The target is the multidrug resistance operon repressor.

Target sequence: MAIAPRQNLDSEFDTPQASPGFLLWYTTNRWQASQRAALRPFGLTHVQFVALASLVWLKNKRVINQRDLASFASIDPMMTSQVLRSLEAKNLIVRSQDPLDKRAWLLSATEAGTELANQAIVAVERCDEEFFSRLIDVEAFVEQLKALSAIEEA

Starting minibinder: ESLEDQFMNAYDEFQSVPPVDLAEQERLLREELSILIKIRREIERAAHNGDLGNLGEDMEFFRFYIRLFREHVARYRFNRAQFGGLANQ

Here is the predicted structure of the unmutated complex.
Amino acid sequence: MAIAPRQNLDSEFDTPQASPGFLLWYTTNRWQASQRAALRPFGLTHVQFVALASLVWLKNKRVINQRDLASFASIDPMMTSQVLRSLEAKNLIVRSQDPLDKRAWLLSATEAGTELANQAIVAVERCDEEFFSRLIDVEAFVEQLKALSAIEEA
Amino acid sequence: ESLEDQFMNAYDEFQSVPPVDLAEQERLLREELSILIKIRREIERAAHNGDLGNLGEDMEFFRFYIRLFREHVARYRFNRAQFGGLANQ
């Protein structure tokens, strides 16, 4: 008696490779693995890098609290709290009390945090270049991603 | 490297493991659990020594890590049901 994986799914696609949803999911997983490998020498998880880089990006542009960071980086609130706790323990960010809301914390990257983010982004962008080098037309791919994410509509 | 960072590194690795790779999922689950046990011991040691300043916050994060671990256990059980079988016997 076999307990083999199903080979005949009642789907409109003949193979998983014909499904855009499956391909997106599969490709995202591979991309994330490559990003993690690129970030390992810097001691950052992917979410830690995203949060830190976001703070550096927003430096001198606006005062930012934890809720703003979670929204900007698309990270859930408790994960944001954990990431900030870790980055603060590493002296990569500082927190201060918001003078307009004593329950809120204002965030900024330290000089060490800014330096680390700038080192890490080089590796991340090289990783992206290598990962996407298989595409004939990266610009067209970016436009399709923008269409799916609705980024350009804002 | 702190125990919380070690846990989040293992969690992050699990997020990218292919669903069919049950052995790697199991390895990372064992790693996550081992780290959680260490985190629990650190909280208990701090409480025993009267170092209570961060206890409430540390317990809140510990419960969060437990929720993350449970998510991965559930995912592994689902994947095992889908991809486990005669090949693993």
């Amino acid at each position: 008696m076999a307990i083999a994986p199903r080979q005949n799914l009642d789907s409109e696609f003949d193979t998983p490779q014909a499904s855009p949803g499956f391909l997106l999911w599969y490709t995202t997983n591979r991309w994330q693995a490559s990003q993690r490998a690129a970030l390992r020498p810097f001691g950052l998880t992917h979410v830690q890098f995203v949060a830190l880089a976001s703070l550096v990006w927003l430096k001198n542009k606006r005062v930012i609290n934890q809720r703003d960071l979670a929204s900007f980086a698309s990270i859930d609130p408790m994960m944001t709290s954990q990431v900030l706790r870790s980055l603060e323990a590493k002296n990569l960010i500082v927190r201060s009390q918001d003078p307009l809301d004593k329950r809120a914390w204002l965030l900024s990257a330290t000089e060490a945090g800014t330096e680390l983010a700038n080192q890490a982004i080089v590796a991340v962008e090289r990783c992206d270049e290598e990962f996407f080098s298989r595409l004939i037309d990266v610009e067209a791919f970016v436009e399709q991603l923008k269409a799916l994410s609705a980024i350009e509509e804002a | 490297e702190s125990l919380e960072d070690q846990f989040m590194n293992a969690y992050d690795e699990f997020q990218s493991v292919p669903p069919v790779d049950l052995a790697e999922q199991e390895r990372l689950l064992r790693e996550e659990l081992s780290i959680l046990i260490k985190i629990r011991r650190e909280i208990e040691r701090a409480a025993h020594n009267g170092d209570l300043g961060n206890l409430g916050e540390d317990m809140e994060f510990f419960r969060f890590y437990i929720r993350l671990f449970r998510e991965h256990v559930a995912r592994y059980r689902f994947n095992r049901a889908q991809f486990g079988g005669l090949a693993n016997q």

All structures and binding outcomes here are computed predictions, and none comes from an assay.

With F to D at position 61 of the binder, affinity is predicted to decrease. In the starting design, our incumbent, F61 on helix 3 rests against target M78, S81, Q82 and R85. The variant has no reliable pose, plausibly because a small, charged aspartate cannot cover that surface as a ring does.

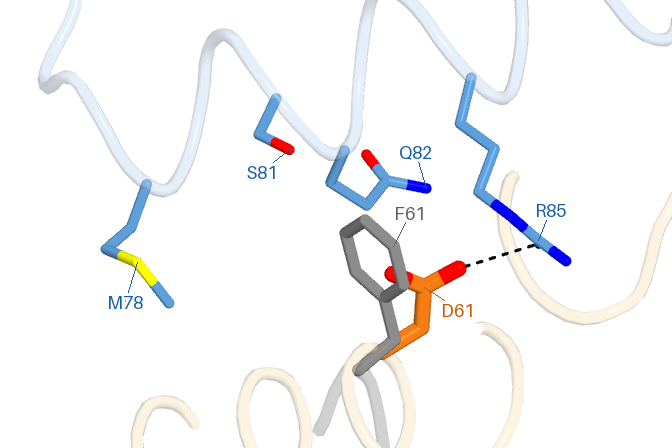
F to D at position 61, with the old side chain gray, the new one orange and target M78, S81, Q82 and R85 blue. Throughout, dashed lines are the polar contacts of just the one model drawn; a bond that most other predictions lack is treated as absent in the text.

The variant with E to D at position 4 and S to T at position 16 is expected to bind far less strongly. On the incumbent's helix 1, E4 forms a salt bridge with target R85, while S16 touches target A33 and hydrogen bonds to R36. The new pose is uncertain, and this pair alone cannot separate the swaps.

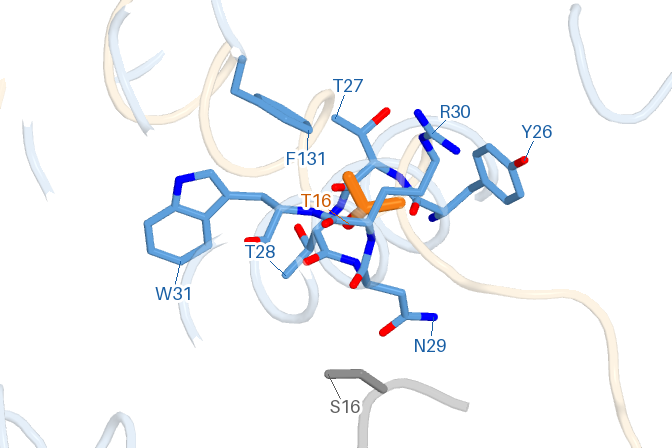
S to T at position 16, overlaid on the incumbent's pose, with target residues including N29, R30 and W31.

Relative to the incumbent, E to D at position 4 alone greatly weakens the predicted association. No dependable pose emerges. The charge is unchanged, so the shorter side chain may simply fail to reach target R85. This swap suffices for a large loss, leaving the effect of binder T16 unknown.

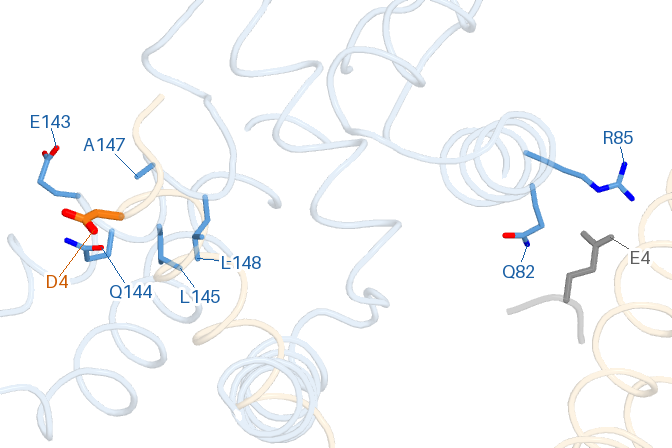
E to D at position 4, overlaid on the incumbent's pose, with target residues including Q82 and R85.

Due to D to L at position 5, the modelled interaction is undermined. Binder D5, on helix 1, hydrogen bonds to target S86 and forms a salt bridge with K90. Leucine still touches both but can make neither bond, suggesting that this spot needs polar partners more than bulk.

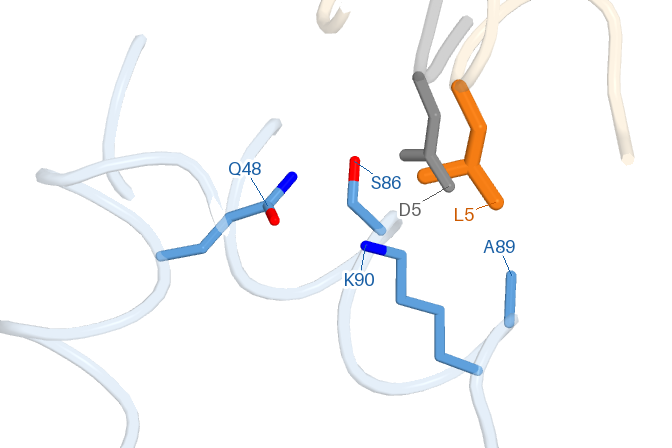
D to L at position 5, with target Q48, S86, A89 and K90.

Judged against the incumbent, E to A at position 13 with F to V at position 64 confers greatly diminished predicted binding. Binder E13 lies against target R36, and binder F64 against target M78 and M79. The variant cannot be placed confidently. Both swaps shrink side chains, so lost packing at either site could be responsible.

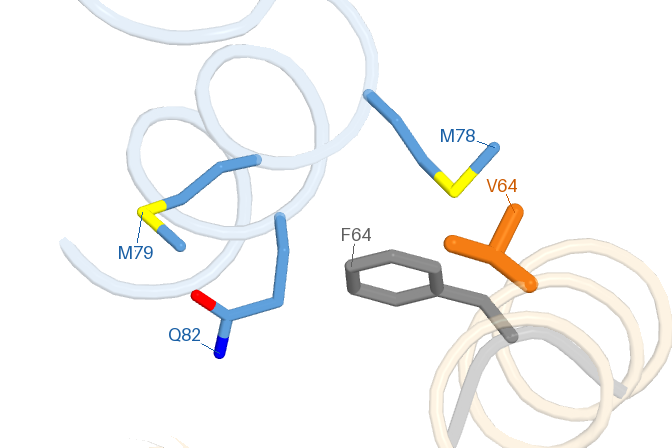
F to V at position 64, with target M78, M79 and Q82.

Given M to Y at position 8, we would expect diminished binding. Binder M8, on helix 1, fits against target M79 and Q82. A rigid ring may not settle where flexible methionine does, though there is no trustworthy pose to confirm this.

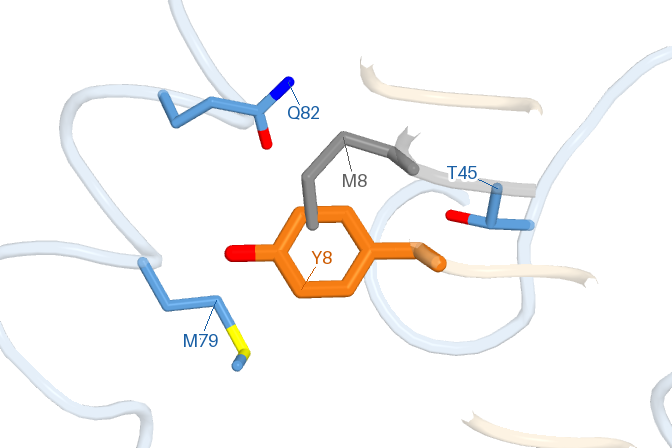
M to Y at position 8, with target T45, M79 and Q82.

With D to L at position 5 and Y to L at position 65, predicted affinity falls sharply. Binder D5 again gives up its polar bonds, helix 3 loses the ring that lies against target Q82, and the pose becomes uncertain. The drop exceeds that from L5 alone, so losing the ring probably adds harm.

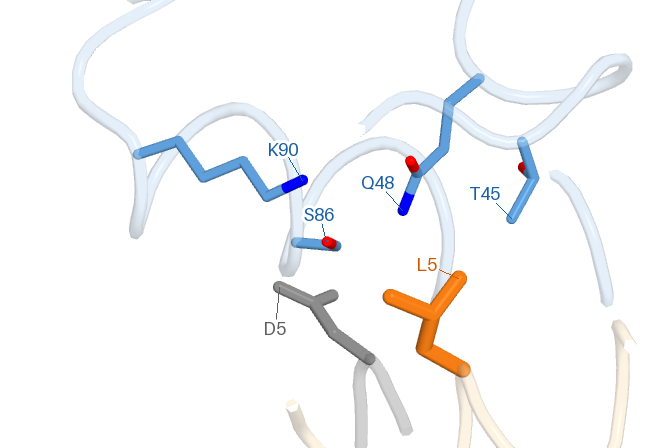
D to L at position 5, with target T45, Q48, S86 and K90.

The variant with E to W at position 13 and F to T at position 64 is predicted to bind much more weakly. The old side chains meet target R36 and the M78/M79 pair, respectively, while the new ones cannot be located reliably. Both variants that shrink binder F64 fare badly, but both also replace E13, so the cause stays unresolved.

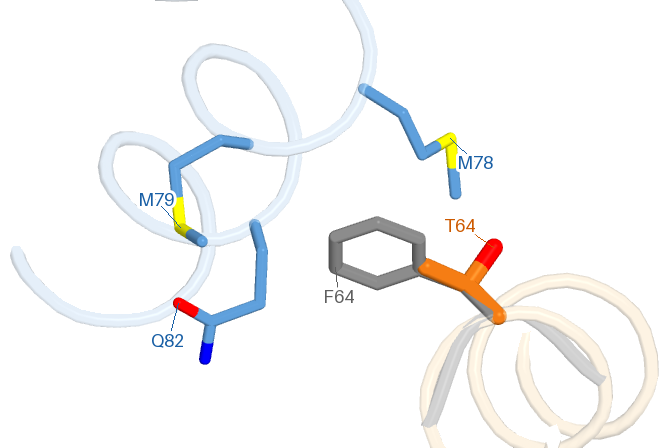
F to T at position 64, overlaid on the incumbent's pose, with target M78, M79 and Q82.

Relative to the incumbent, E to D at position 60 with Y to F at position 65 leaves the predicted association about the same. On helix 3, E60 rests on target M78, which D60 only grazes. Binder F65 keeps the contact with target Q82, suggesting that the hydroxyl is dispensable. Neither swap is carried forward here.

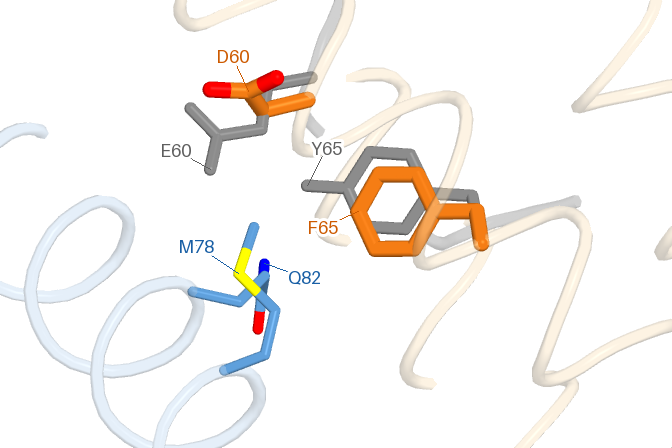
Y to F at position 65 and E to D at position 60, with target M78 and Q82.

After E to I at position 60 and G to M at position 84, the modelled interaction is essentially undisturbed. Binder I60 hardly reaches target M78, and loop position 84 makes no lasting target contact with either residue. A hydrogen bond appears between binder D5 and target Q48 without evident benefit, and the starting design remains the incumbent.

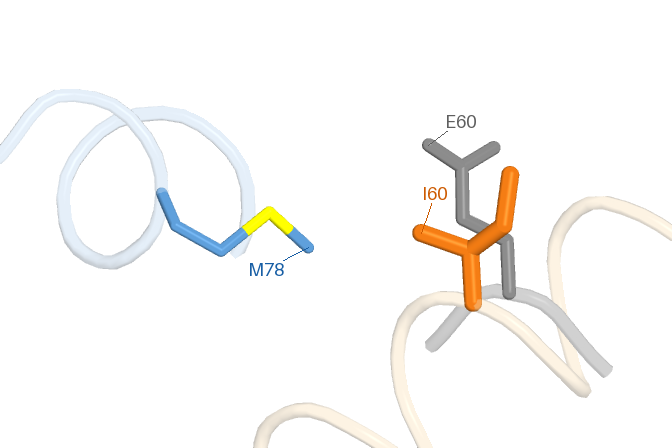
E to I at position 60, with target M78.

Judged against the incumbent, D to E at position 12 with Y to F at position 65 confers improved predicted binding. Like D12, E12 on helix 1 contacts target R36 and T45, hydrogen bonds through its own backbone to R36, and bonds to the backbone of target H46. It loses the R36 salt bridge but adds packing against H46 and a hydrogen bond to the backbone of target V47.

Binder F65 stays against target Q82, and binder D5 gains a bond to target Q48. Glutamate's extra reach toward the target backbone is a plausible explanation, although neither swap is tested alone. Both enter the new incumbent.

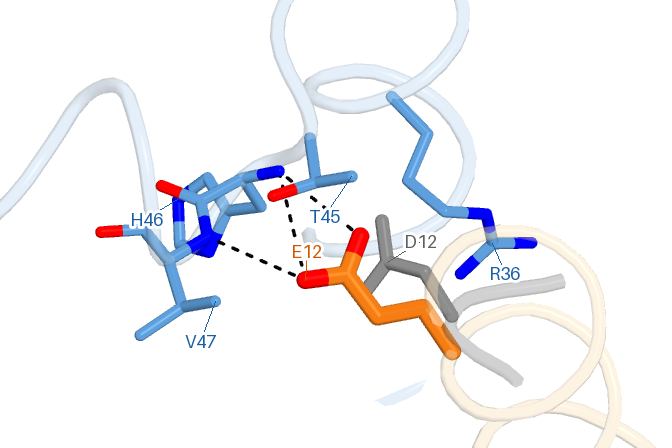
D to E at position 12, with target R36, T45, H46 and V47.

Given F to Y at position 65 and Q to F at position 82 of the binder, we would expect diminished binding. Y65 keeps the packing against target Q82 and adds a hydrogen bond to it. Binder position 82, previously without a stable target contact, now touches target L9, and binder M8 picks up target Q82. These added contacts do not explain the loss, and both swaps are dropped.

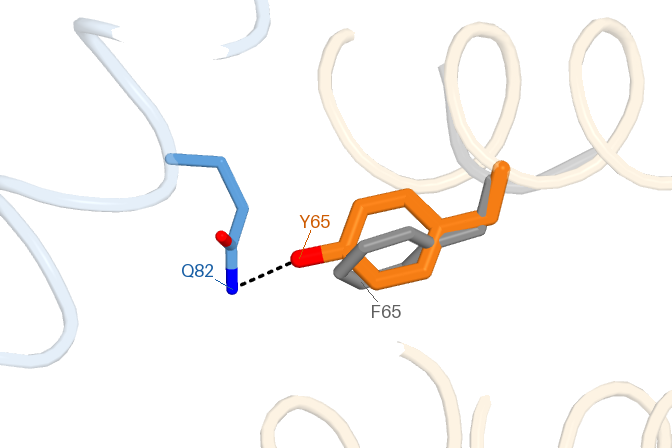
F to Y at position 65, with target Q82.

With N to Y at position 9, affinity is predicted to increase. Binder N9, on helix 1, only brushes target T45. Tyrosine lies against target L44 and T45 and hydrogen bonds to the L44 backbone. It probably spans a gap to this loop that asparagine leaves open, supplying both surface and a polar partner. This variant becomes the incumbent.

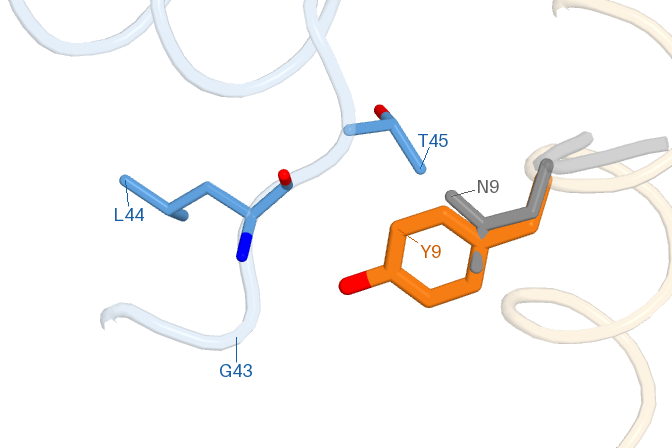
N to Y at position 9, with target G43, L44 and T45.

The variant with D to G at position 5 and Y to R at position 9 is expected to bind far less strongly. It removes the carboxylate that engages target Q48, S86 and K90, along with the ring against target L44 and T45, and no convincing pose remains. Glycine may also loosen helix 1, but the two effects cannot be separated.

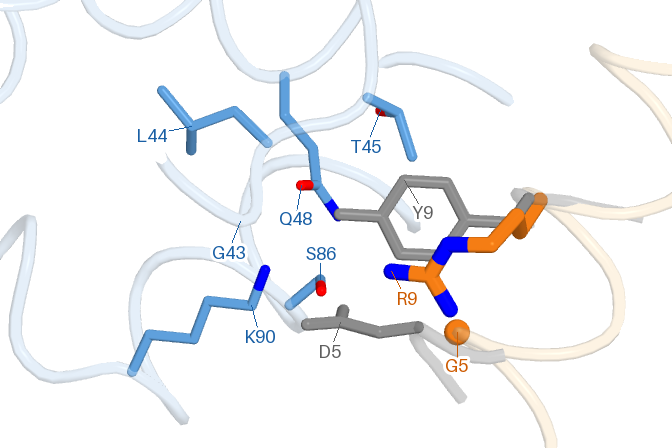
Y to R at position 9 and D to G at position 5, with target G43, L44, T45, Q48, S86 and K90.

Relative to the incumbent, D to W at position 58 with F to S at position 61 weakens the predicted association. W58 loses the salt bridge from D58 to target R85 and finds no lasting contact. S61 trades the ring's broad packing for hydrogen bonds to target Q82 and R85.

Elsewhere, binder R67 meets target M78, but binder E4 loses its bonds to target Q82 and R85, and binder D5 its bond to target S86. The new contacts apparently fail to compensate, and the incumbent stays.

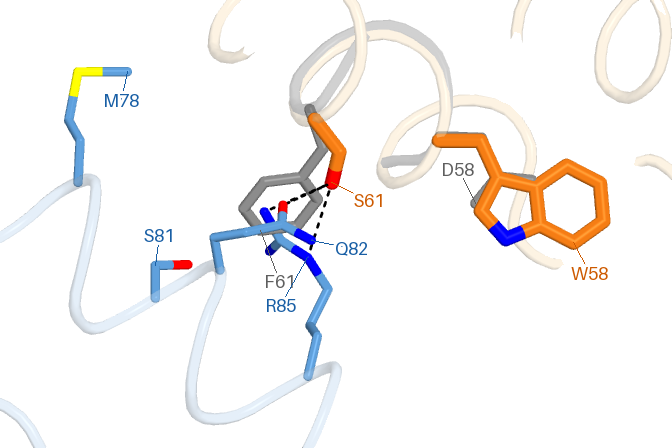
F to S at position 61 and D to W at position 58, with target M78, S81, Q82 and R85.

The best design overall carries N to Y at position 9, D to E at position 12 and Y to F at position 65. It is predicted to bind far better than the start, with a confidently modelled interface.

Final sequence: ESLEDQFMYAYEEFQSVPPVDLAEQERLLREELSILIKIRREIERAAHNGDLGNLGEDMEFFRFFIRLFREHVARYRFNRAQFGGLANQ

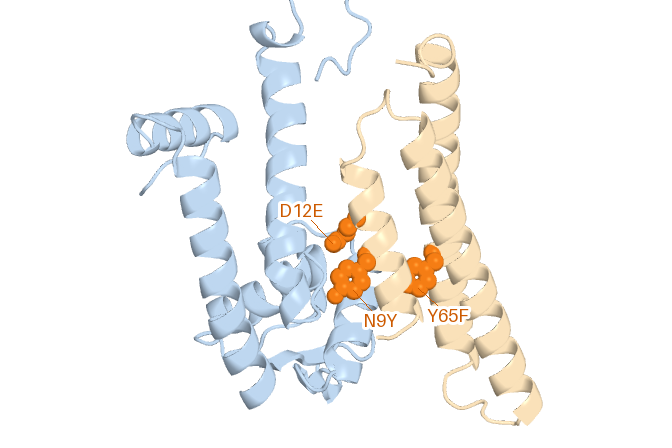
The final complex, with the target pale blue, the binder pale orange and side chains that differ from the start as orange spheres.

For this target, the predictions favor a binder whose helix 1 offers side chains with the right reach: glutamate at 4 for target Q82 and R85, aspartate at 5 for target Q48, S86 and K90, and methionine at 8 for target M79. Tyrosine at 9 and glutamate at 12 engage the target backbone at L44, H46 and V47.

On helix 3, they favor aromatic packing, most clearly F61 against target M78, S81, Q82 and R85. Binder F64 and F65 sit alongside, though the evidence for them comes from paired swaps, and binder E57 and D58 pair with target R85. Binder positions 60 and 84 appear tolerant. The swaps to avoid are those that shorten E4, strip the charge from D5, put tyrosine at 8 or replace the interface rings with smaller side chains.